Improving a minibinder against a bacterial transcriptional repressor

The target is a transcriptional repressor from a Lentisphaerota bacterium.

Target sequence: MLYSIKFKIKNTKESEMEKQRQENFTRICREFKWKCTPQRLAVYECVCDNRCHPDVDSVWATVKKQLPTVTRESVYRILNEFAGHDLIWRLDHVNSARYDSNPVPHGHFICENCGMIADFALNEDVSVFAGKIPGDVRHMEIRFTGLCNQCSQAENIPLN

Starting binder sequence: SPKLYSKKEQKEIRKLFFKMSKEFIKELEKKGITSFKEINDYADKFAKEKLKKYKYGKIVFLQLLLLIDIMARQ

Every structure and every binding outcome discussed here is a computed prediction, not a measurement.

Round 1. The reference is the starting design. Sort I59R, in the binder's helix 3, into one of three bins: stronger binder, weaker binder, or no change.

Result: Stronger binder, by prediction, and I59R joins the reference. I59 packs against the target's F32. R59 keeps that contact, and its side chain also hydrogen-bonds to the backbone of the target's H85 and D86. A likely reason is that the long, polar arginine can do both jobs, where isoleucine offers only a greasy surface.

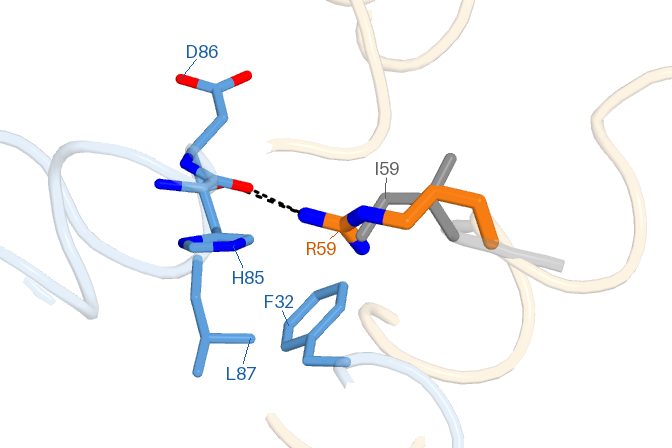
Close-up of I59R, with the old side chain in gray, the new one in orange and the target's F32, H85, D86 and L87 in blue. These views use one predicted model apiece and draw its polar contacts as dashes; the text counts only contacts that most of the models share.

Round 2. Please excuse the basic question, but what does L4I, in the loop at the start of the binder, do to predicted affinity for the target?

Result: It leaves it about the same, so the reference keeps L4. The leucine packs on the target's F32; the isoleucine loses that and only grazes G84 and H85. Binder residue P2 also drops a backbone hydrogen bond to H85. The swap is between two greasy side chains of equal size, which may be why so little changes.

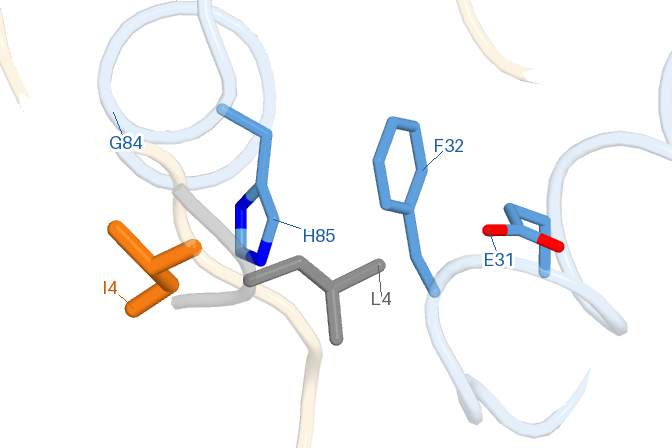
Close-up of L4I, with the target's E31, F32, G84 and H85.

Round 3. Would L4Y, at the same loop position, make the binder better?

Result: Probably not; the prediction is about unchanged, and L4 stays. Y4 leaves the target's F32 and packs on G84 and H85 instead, while P2 again loses its hydrogen bond to H85. One contact seems to be traded for another, and this edge of the interface appears to accept either shape.

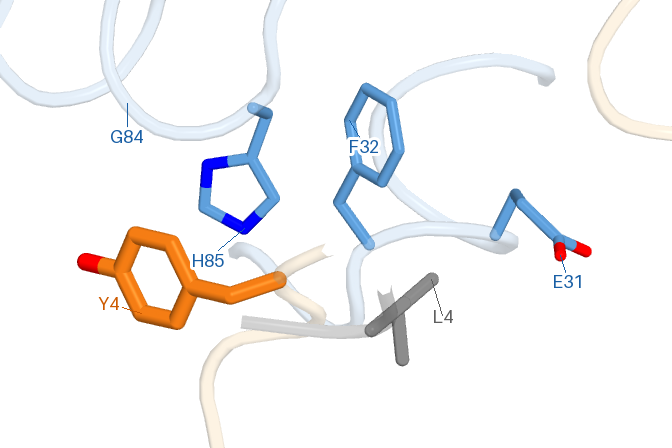
Close-up of L4Y, with the target's E31, F32, G84 and H85.

Round 4. True or false: with I33L, in the loop between helices 1 and 2, the binder is no longer predicted to bind the target as well as the reference.

Result: False; it is predicted to bind about as well, and the reference is not altered. Both I33 and L33 come only lightly near the target's F7. Elsewhere, the binder's R14 loses its packing on W89 and Q63 its packing on P103. A side chain with so little contact probably has little to give or lose.

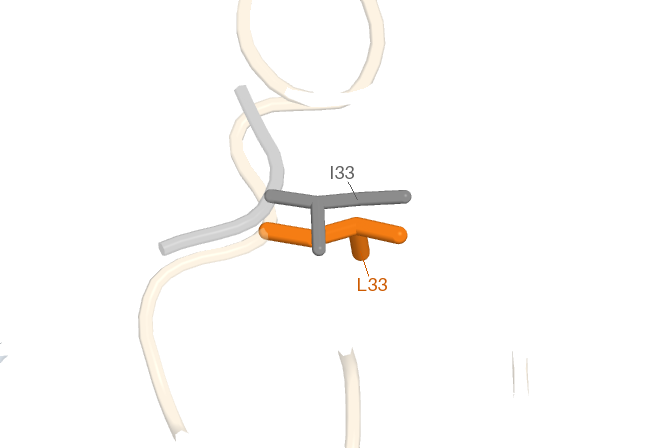
Close-up of I33L, where no target residue is close enough to be drawn.

Round 5. Does F36L/R59T, one mutation in helix 2 and one in helix 3, leave predicted binding unchanged?

Result: Yes, about unchanged, and F36 and R59 both remain in the reference. L36 still packs on the target's I9, M17 and Q20 but loses its contacts with T12. T59 is too short to keep arginine's packing on F32 or its hydrogen bonds, and only brushes H85. In partial exchange, the binder's L4 gains a backbone hydrogen bond with G84 and Y5 packs on H85. Whether two effects cancel or both are small cannot be told from the pair.

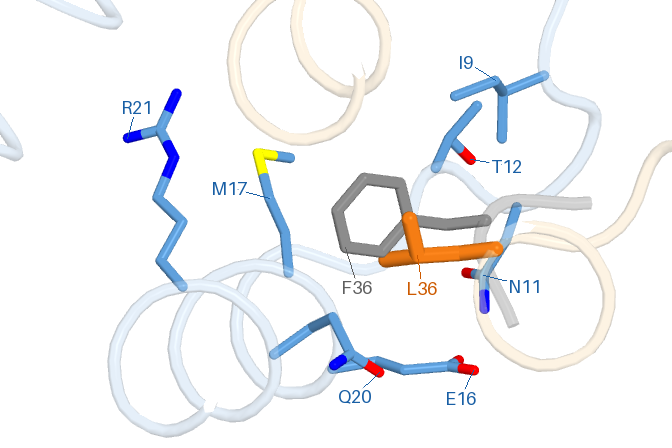
Close-up of F36L, with the target's I9, N11, T12, E16, M17, Q20 and R21.

Round 6. Is predicted binding better after R73W, near the end of helix 3, or not?

Result: Not. It is predicted to be worse, so R73 is kept. The arginine forms salt bridges with the target's E14 and D49, though it also sits near the like-charged R21. W73 packs over E14, E18, R21 and D49 and hydrogen-bonds to D49, but it carries no charge. Losing a positive charge between two acids is the probable cost.

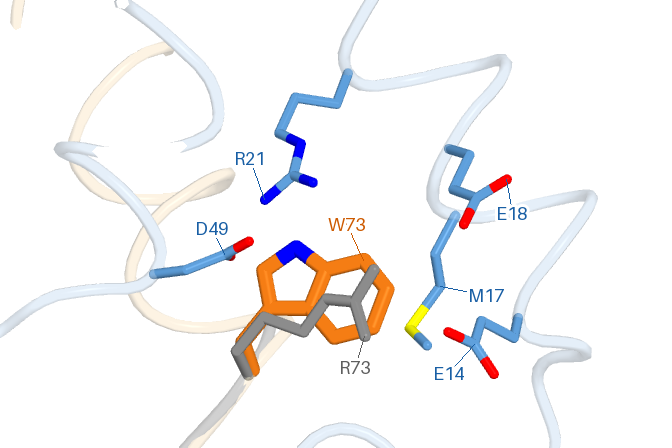
Close-up of R73W, with the target's E14, M17, E18, R21 and D49.

Round 7. Sort I33V/L65Q, in the loop after helix 1 and in helix 3, into one of three bins: stronger binder, weaker binder, or no change.

Result: Weaker binder, by a large predicted margin; neither mutation is adopted. V33 grazes the target's F7 just as I33 does. L65 packs on N24 and R27, whereas Q65 hydrogen-bonds to N24 and no longer packs on R27. Nearby, the binder's F61 leaves R27 and L62 leaves F32. Swapping a greasy side chain for a polar one in helix 3 is the likelier cause, though the pair does not prove it.

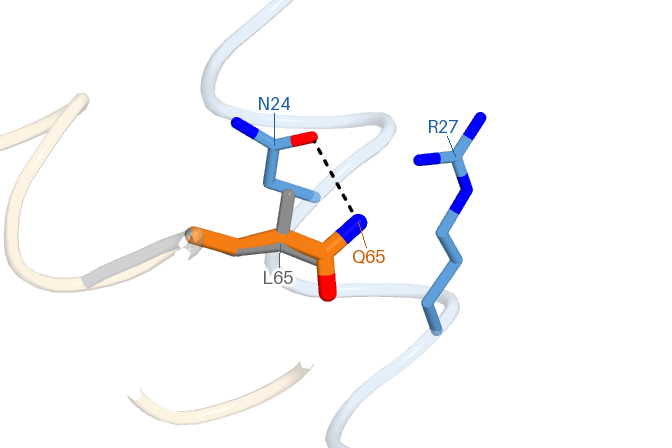
Close-up of L65Q, with the target's N24 and R27.

Round 8. Please excuse the basic question, but what does D69M, in helix 3, do to predicted affinity for the target?

Result: It reduces it greatly, and D69 stays in the reference. The aspartate's side chain hydrogen-bonds to the target's N24 and Y44. M69 packs on R21, N24, F25 and Y44 but makes no hydrogen bonds there. Methionine's side chain is uncharged and a poor hydrogen bonder, so extra greasy contact probably does not repay what is lost.

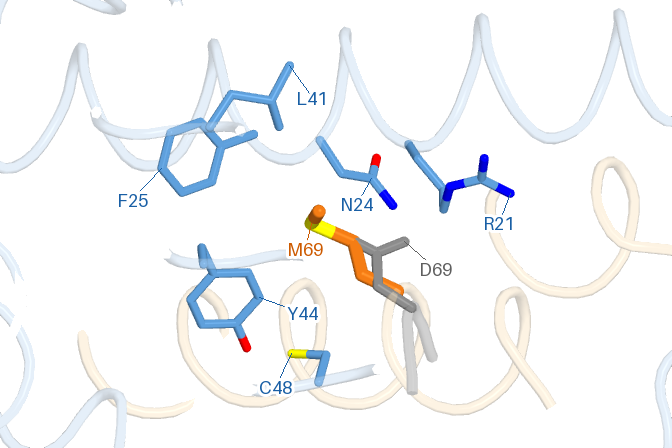
Close-up of D69M, with the target's R21, N24, F25, L41, Y44 and C48.

Round 9. Would L66M, in helix 3, make the binder better?

Result: Probably, yes; predicted binding improves, and the reference now carries L66M with I59R. L66 packs on the target's Y44 and L87. M66 keeps both and adds C48 and I88, while the binder's L67 and I70 give up contacts with P103. Methionine is longer and more flexible than leucine yet still greasy, which plausibly suits this patch.

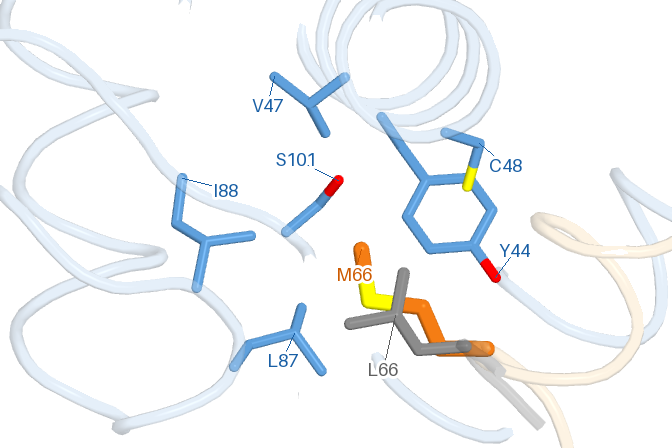
Close-up of L66M, with the target's Y44, V47, C48, L87, I88 and S101.

Round 10. True or false: with Q10N/L65F, in helices 1 and 3, the binder is no longer predicted to bind the target as well as the reference.

Result: True, it is predicted to bind less well, and both positions stay as they were. The direct contacts don't explain it: N10 still packs on the target's D86, and F65 on N24 and R27. The neighbors do shift, with the binder's F61 leaving R27, L62 leaving F32 and M66 leaving I88. The bulkier phenylalanine may crowd them, but the shorter N10 could also contribute.

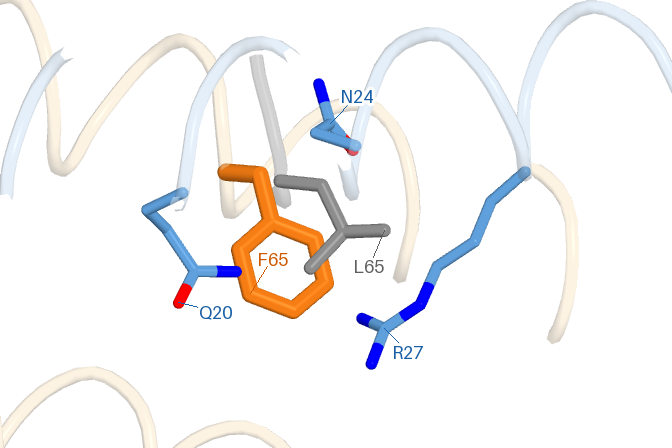
Close-up of L65F, with the target's Q20, N24 and R27.

Round 11. Does L4S/L65P, in the first loop and helix 3, leave predicted binding unchanged?

Result: No, predicted binding goes down, and by a lot; the reference keeps both leucines. S4 only grazes the target's H85, and P65 keeps N24 but loses R27. Other links go too: the binder's N40 to N24, K58 to E31, and Q63 to the backbone of L87. Proline disrupts helices, so P65 may well disturb its surroundings, though S4's share is unknown.

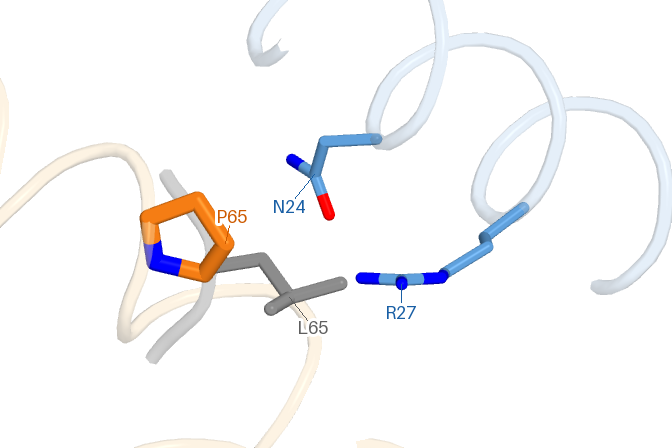
Close-up of L65P, with the target's N24 and R27.

Round 12. Is predicted binding better after N40M/M66H, in helices 2 and 3, or not?

Result: Not. It is predicted to be far worse, and N40 and M66 remain. M40 still packs on the target's Q20 but loses asparagine's hydrogen bond to N24. H66 gains hydrogen bonds to Y44 and the backbone of S101, yet leaves C48 and I88. The binder's R73 also loses its salt bridge with E14. Both changes put the opposite polarity at their positions, a plausible cause that the pair cannot divide.

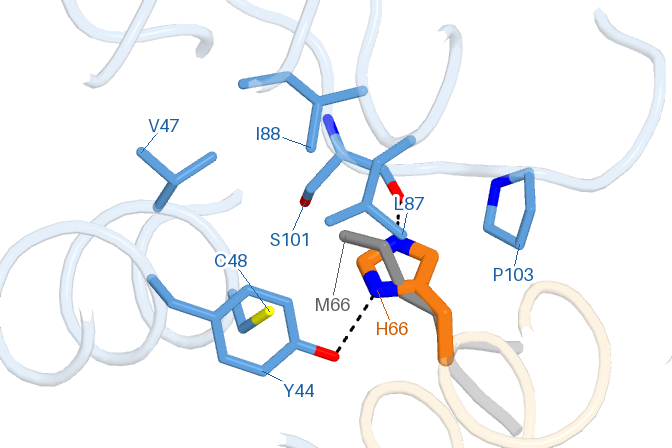
Close-up of M66H, with the target's Y44, V47, C48, L87, I88, S101 and P103.

Round 13. Sort L62I/Q63I, neighbors in helix 3, into one of three bins: stronger binder, weaker binder, or no change.

Result: Weaker binder, by prediction, so L62 and Q63 are retained. I62 still packs on the target's I28, E31 and F32. I63, however, cannot replace glutamine's side-chain hydrogen bond to the backbone of L87, and the binder's R59 loses its bond to the backbone of D86. The lost polar contacts are the likelier reason, but the two mutations were not separated.

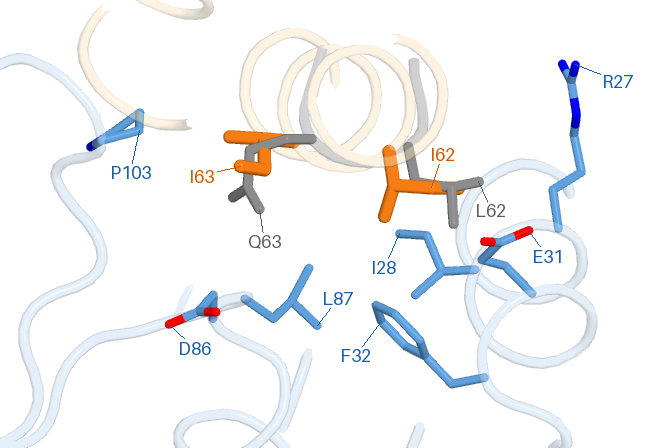
Close-up of L62I and Q63I, with the target's R27, I28, E31, F32, D86, L87 and P103.

Round 14. Please excuse the basic question, but what does K11S/K15R, both in helix 1, do to predicted affinity for the target?

Result: It raises it, and both mutations enter the reference beside I59R and L66M. Neither lysine holds a steady contact in the previous reference. S11 hydrogen-bonds through its side chain to the backbone of the target's R138, and R15 lightly touches V137 and R138. The binder's K3 also gains a salt bridge with D86 and a hydrogen bond to the backbone of A83. These added polar links probably help, but the pair shares the credit.

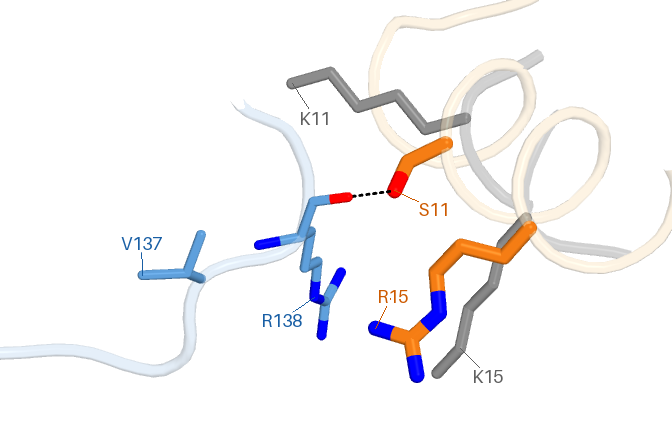
Close-up of K11S and K15R, with the target's V137 and R138.

Round 15. Would I70S/Q74F, in helix 3 and the tail after it, make the binder better?

Result: Probably not; it looks worse in prediction, and neither mutation is kept. I70 packs on the target's C48 and S101, while the small, polar S70 only grazes C48 and R51. F74 gains packing on K8 and I9. Meanwhile the binder's K3 loses its links to A83 and D86. Lost greasy contact at position 70 may outweigh the gain at 74, though the two are not isolated.

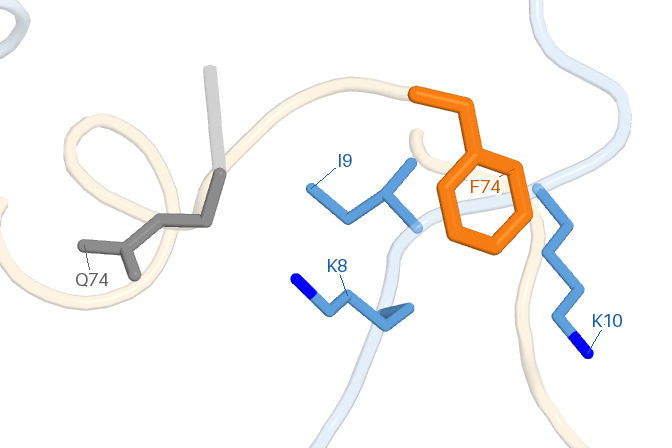
Close-up of Q74F, with the old binder laid onto the new pose and the target's K8, I9 and K10.

Round 16. True or false: with L62E, in helix 3, the binder is no longer predicted to bind the target as well as the reference.

Result: True, it is predicted to bind far less well, and L62 stays. The leucine packs on the target's I28, E31 and F32. E62 loses I28 and places its negative charge close to that of E31. Repulsion between like charges, with less greasy contact, is the probable reason.

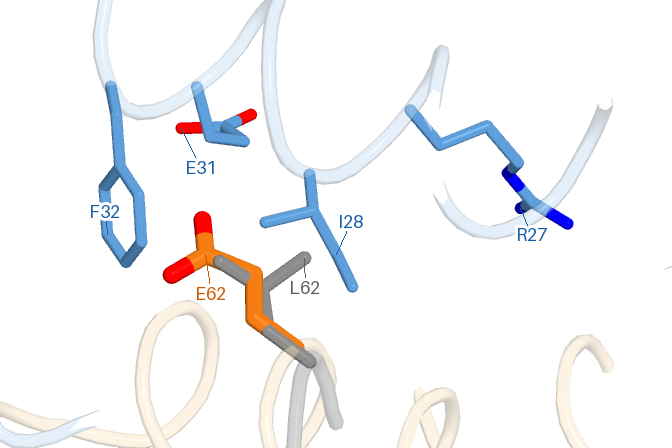
Close-up of L62E, with the target's R27, I28, E31 and F32.

Round 17. Does Y5L, in the first loop, leave predicted binding unchanged?

Result: No, predicted binding goes down, and the reference keeps Y5. The contacts at this position don't explain it, since Y5 and L5 both touch the target only lightly, around H85 and D86. Nearby, the binder's K3 loses its links to A83 and D86, while R14 gains a salt bridge with D86. The loss at K3 may matter, but why this mutation causes it is unclear.

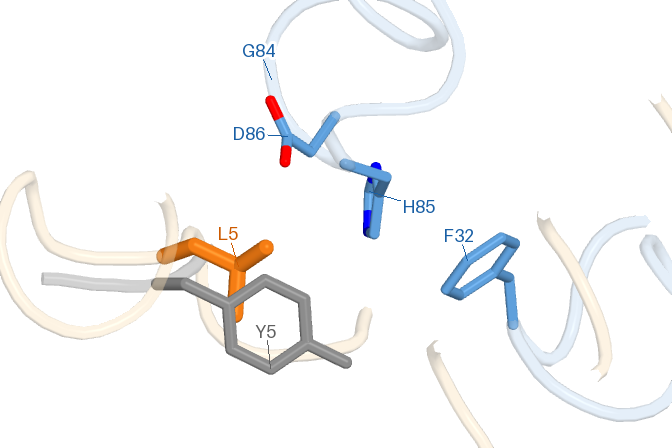
Close-up of Y5L, with the target's F32, G84, H85 and D86.

The best design overall is therefore the reference set in round 14, carrying K11S, K15R, I59R and L66M. It is predicted to bind far better than the starting design.

Best binder sequence: SPKLYSKKEQSEIRRLFFKMSKEFIKELEKKGITSFKEINDYADKFAKEKLKKYKYGKRVFLQLLMLIDIMARQ

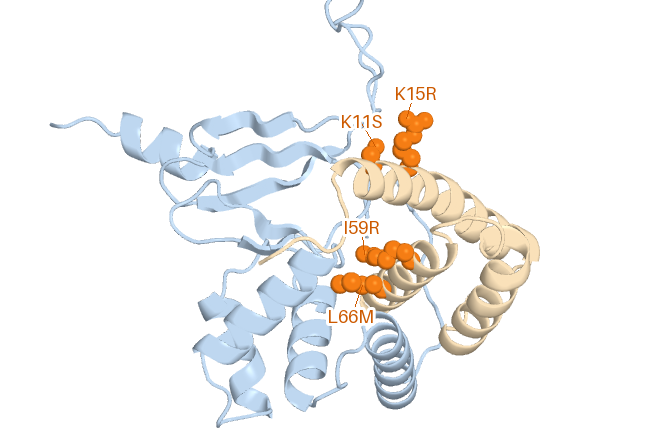
The whole final complex, with the target in pale blue, the binder in pale orange and the side chains that differ from the start shown as orange spheres.

What does this target want from a binder? The predictions favor a helix 3 that mixes greasy and charged side chains in set places. Position 62 wants a greasy residue against the target's I28 and F32, and an acid beside E31 should be avoided. Position 66 favors a long, flexible, greasy side chain near Y44, C48 and L87. Leucine looks best at 65, although its glutamine, phenylalanine and proline replacements each came with a second mutation.

The polar positions matter as much. D69 should keep its hydrogen bonds to the target's N24 and Y44, and R73 its positive charge near E14 and D49. Q63 probably earns its place through the backbone of L87, and N40 through N24, though neither was tested alone. Arginine at 59 beats isoleucine, yet threonine there, paired with F36L, cost little.

In helix 1, S11 and R15 together favor the stretch around V137 and R138. At the binder's start, K3 can reach A83 and D86, and Y5 is better left alone. Position 4 accepts leucine, isoleucine or tyrosine, and position 33 tolerates leucine, so changes there promise little. Above all, the predictions advise against gaining greasy contact at the price of a well-placed charge or hydrogen bond.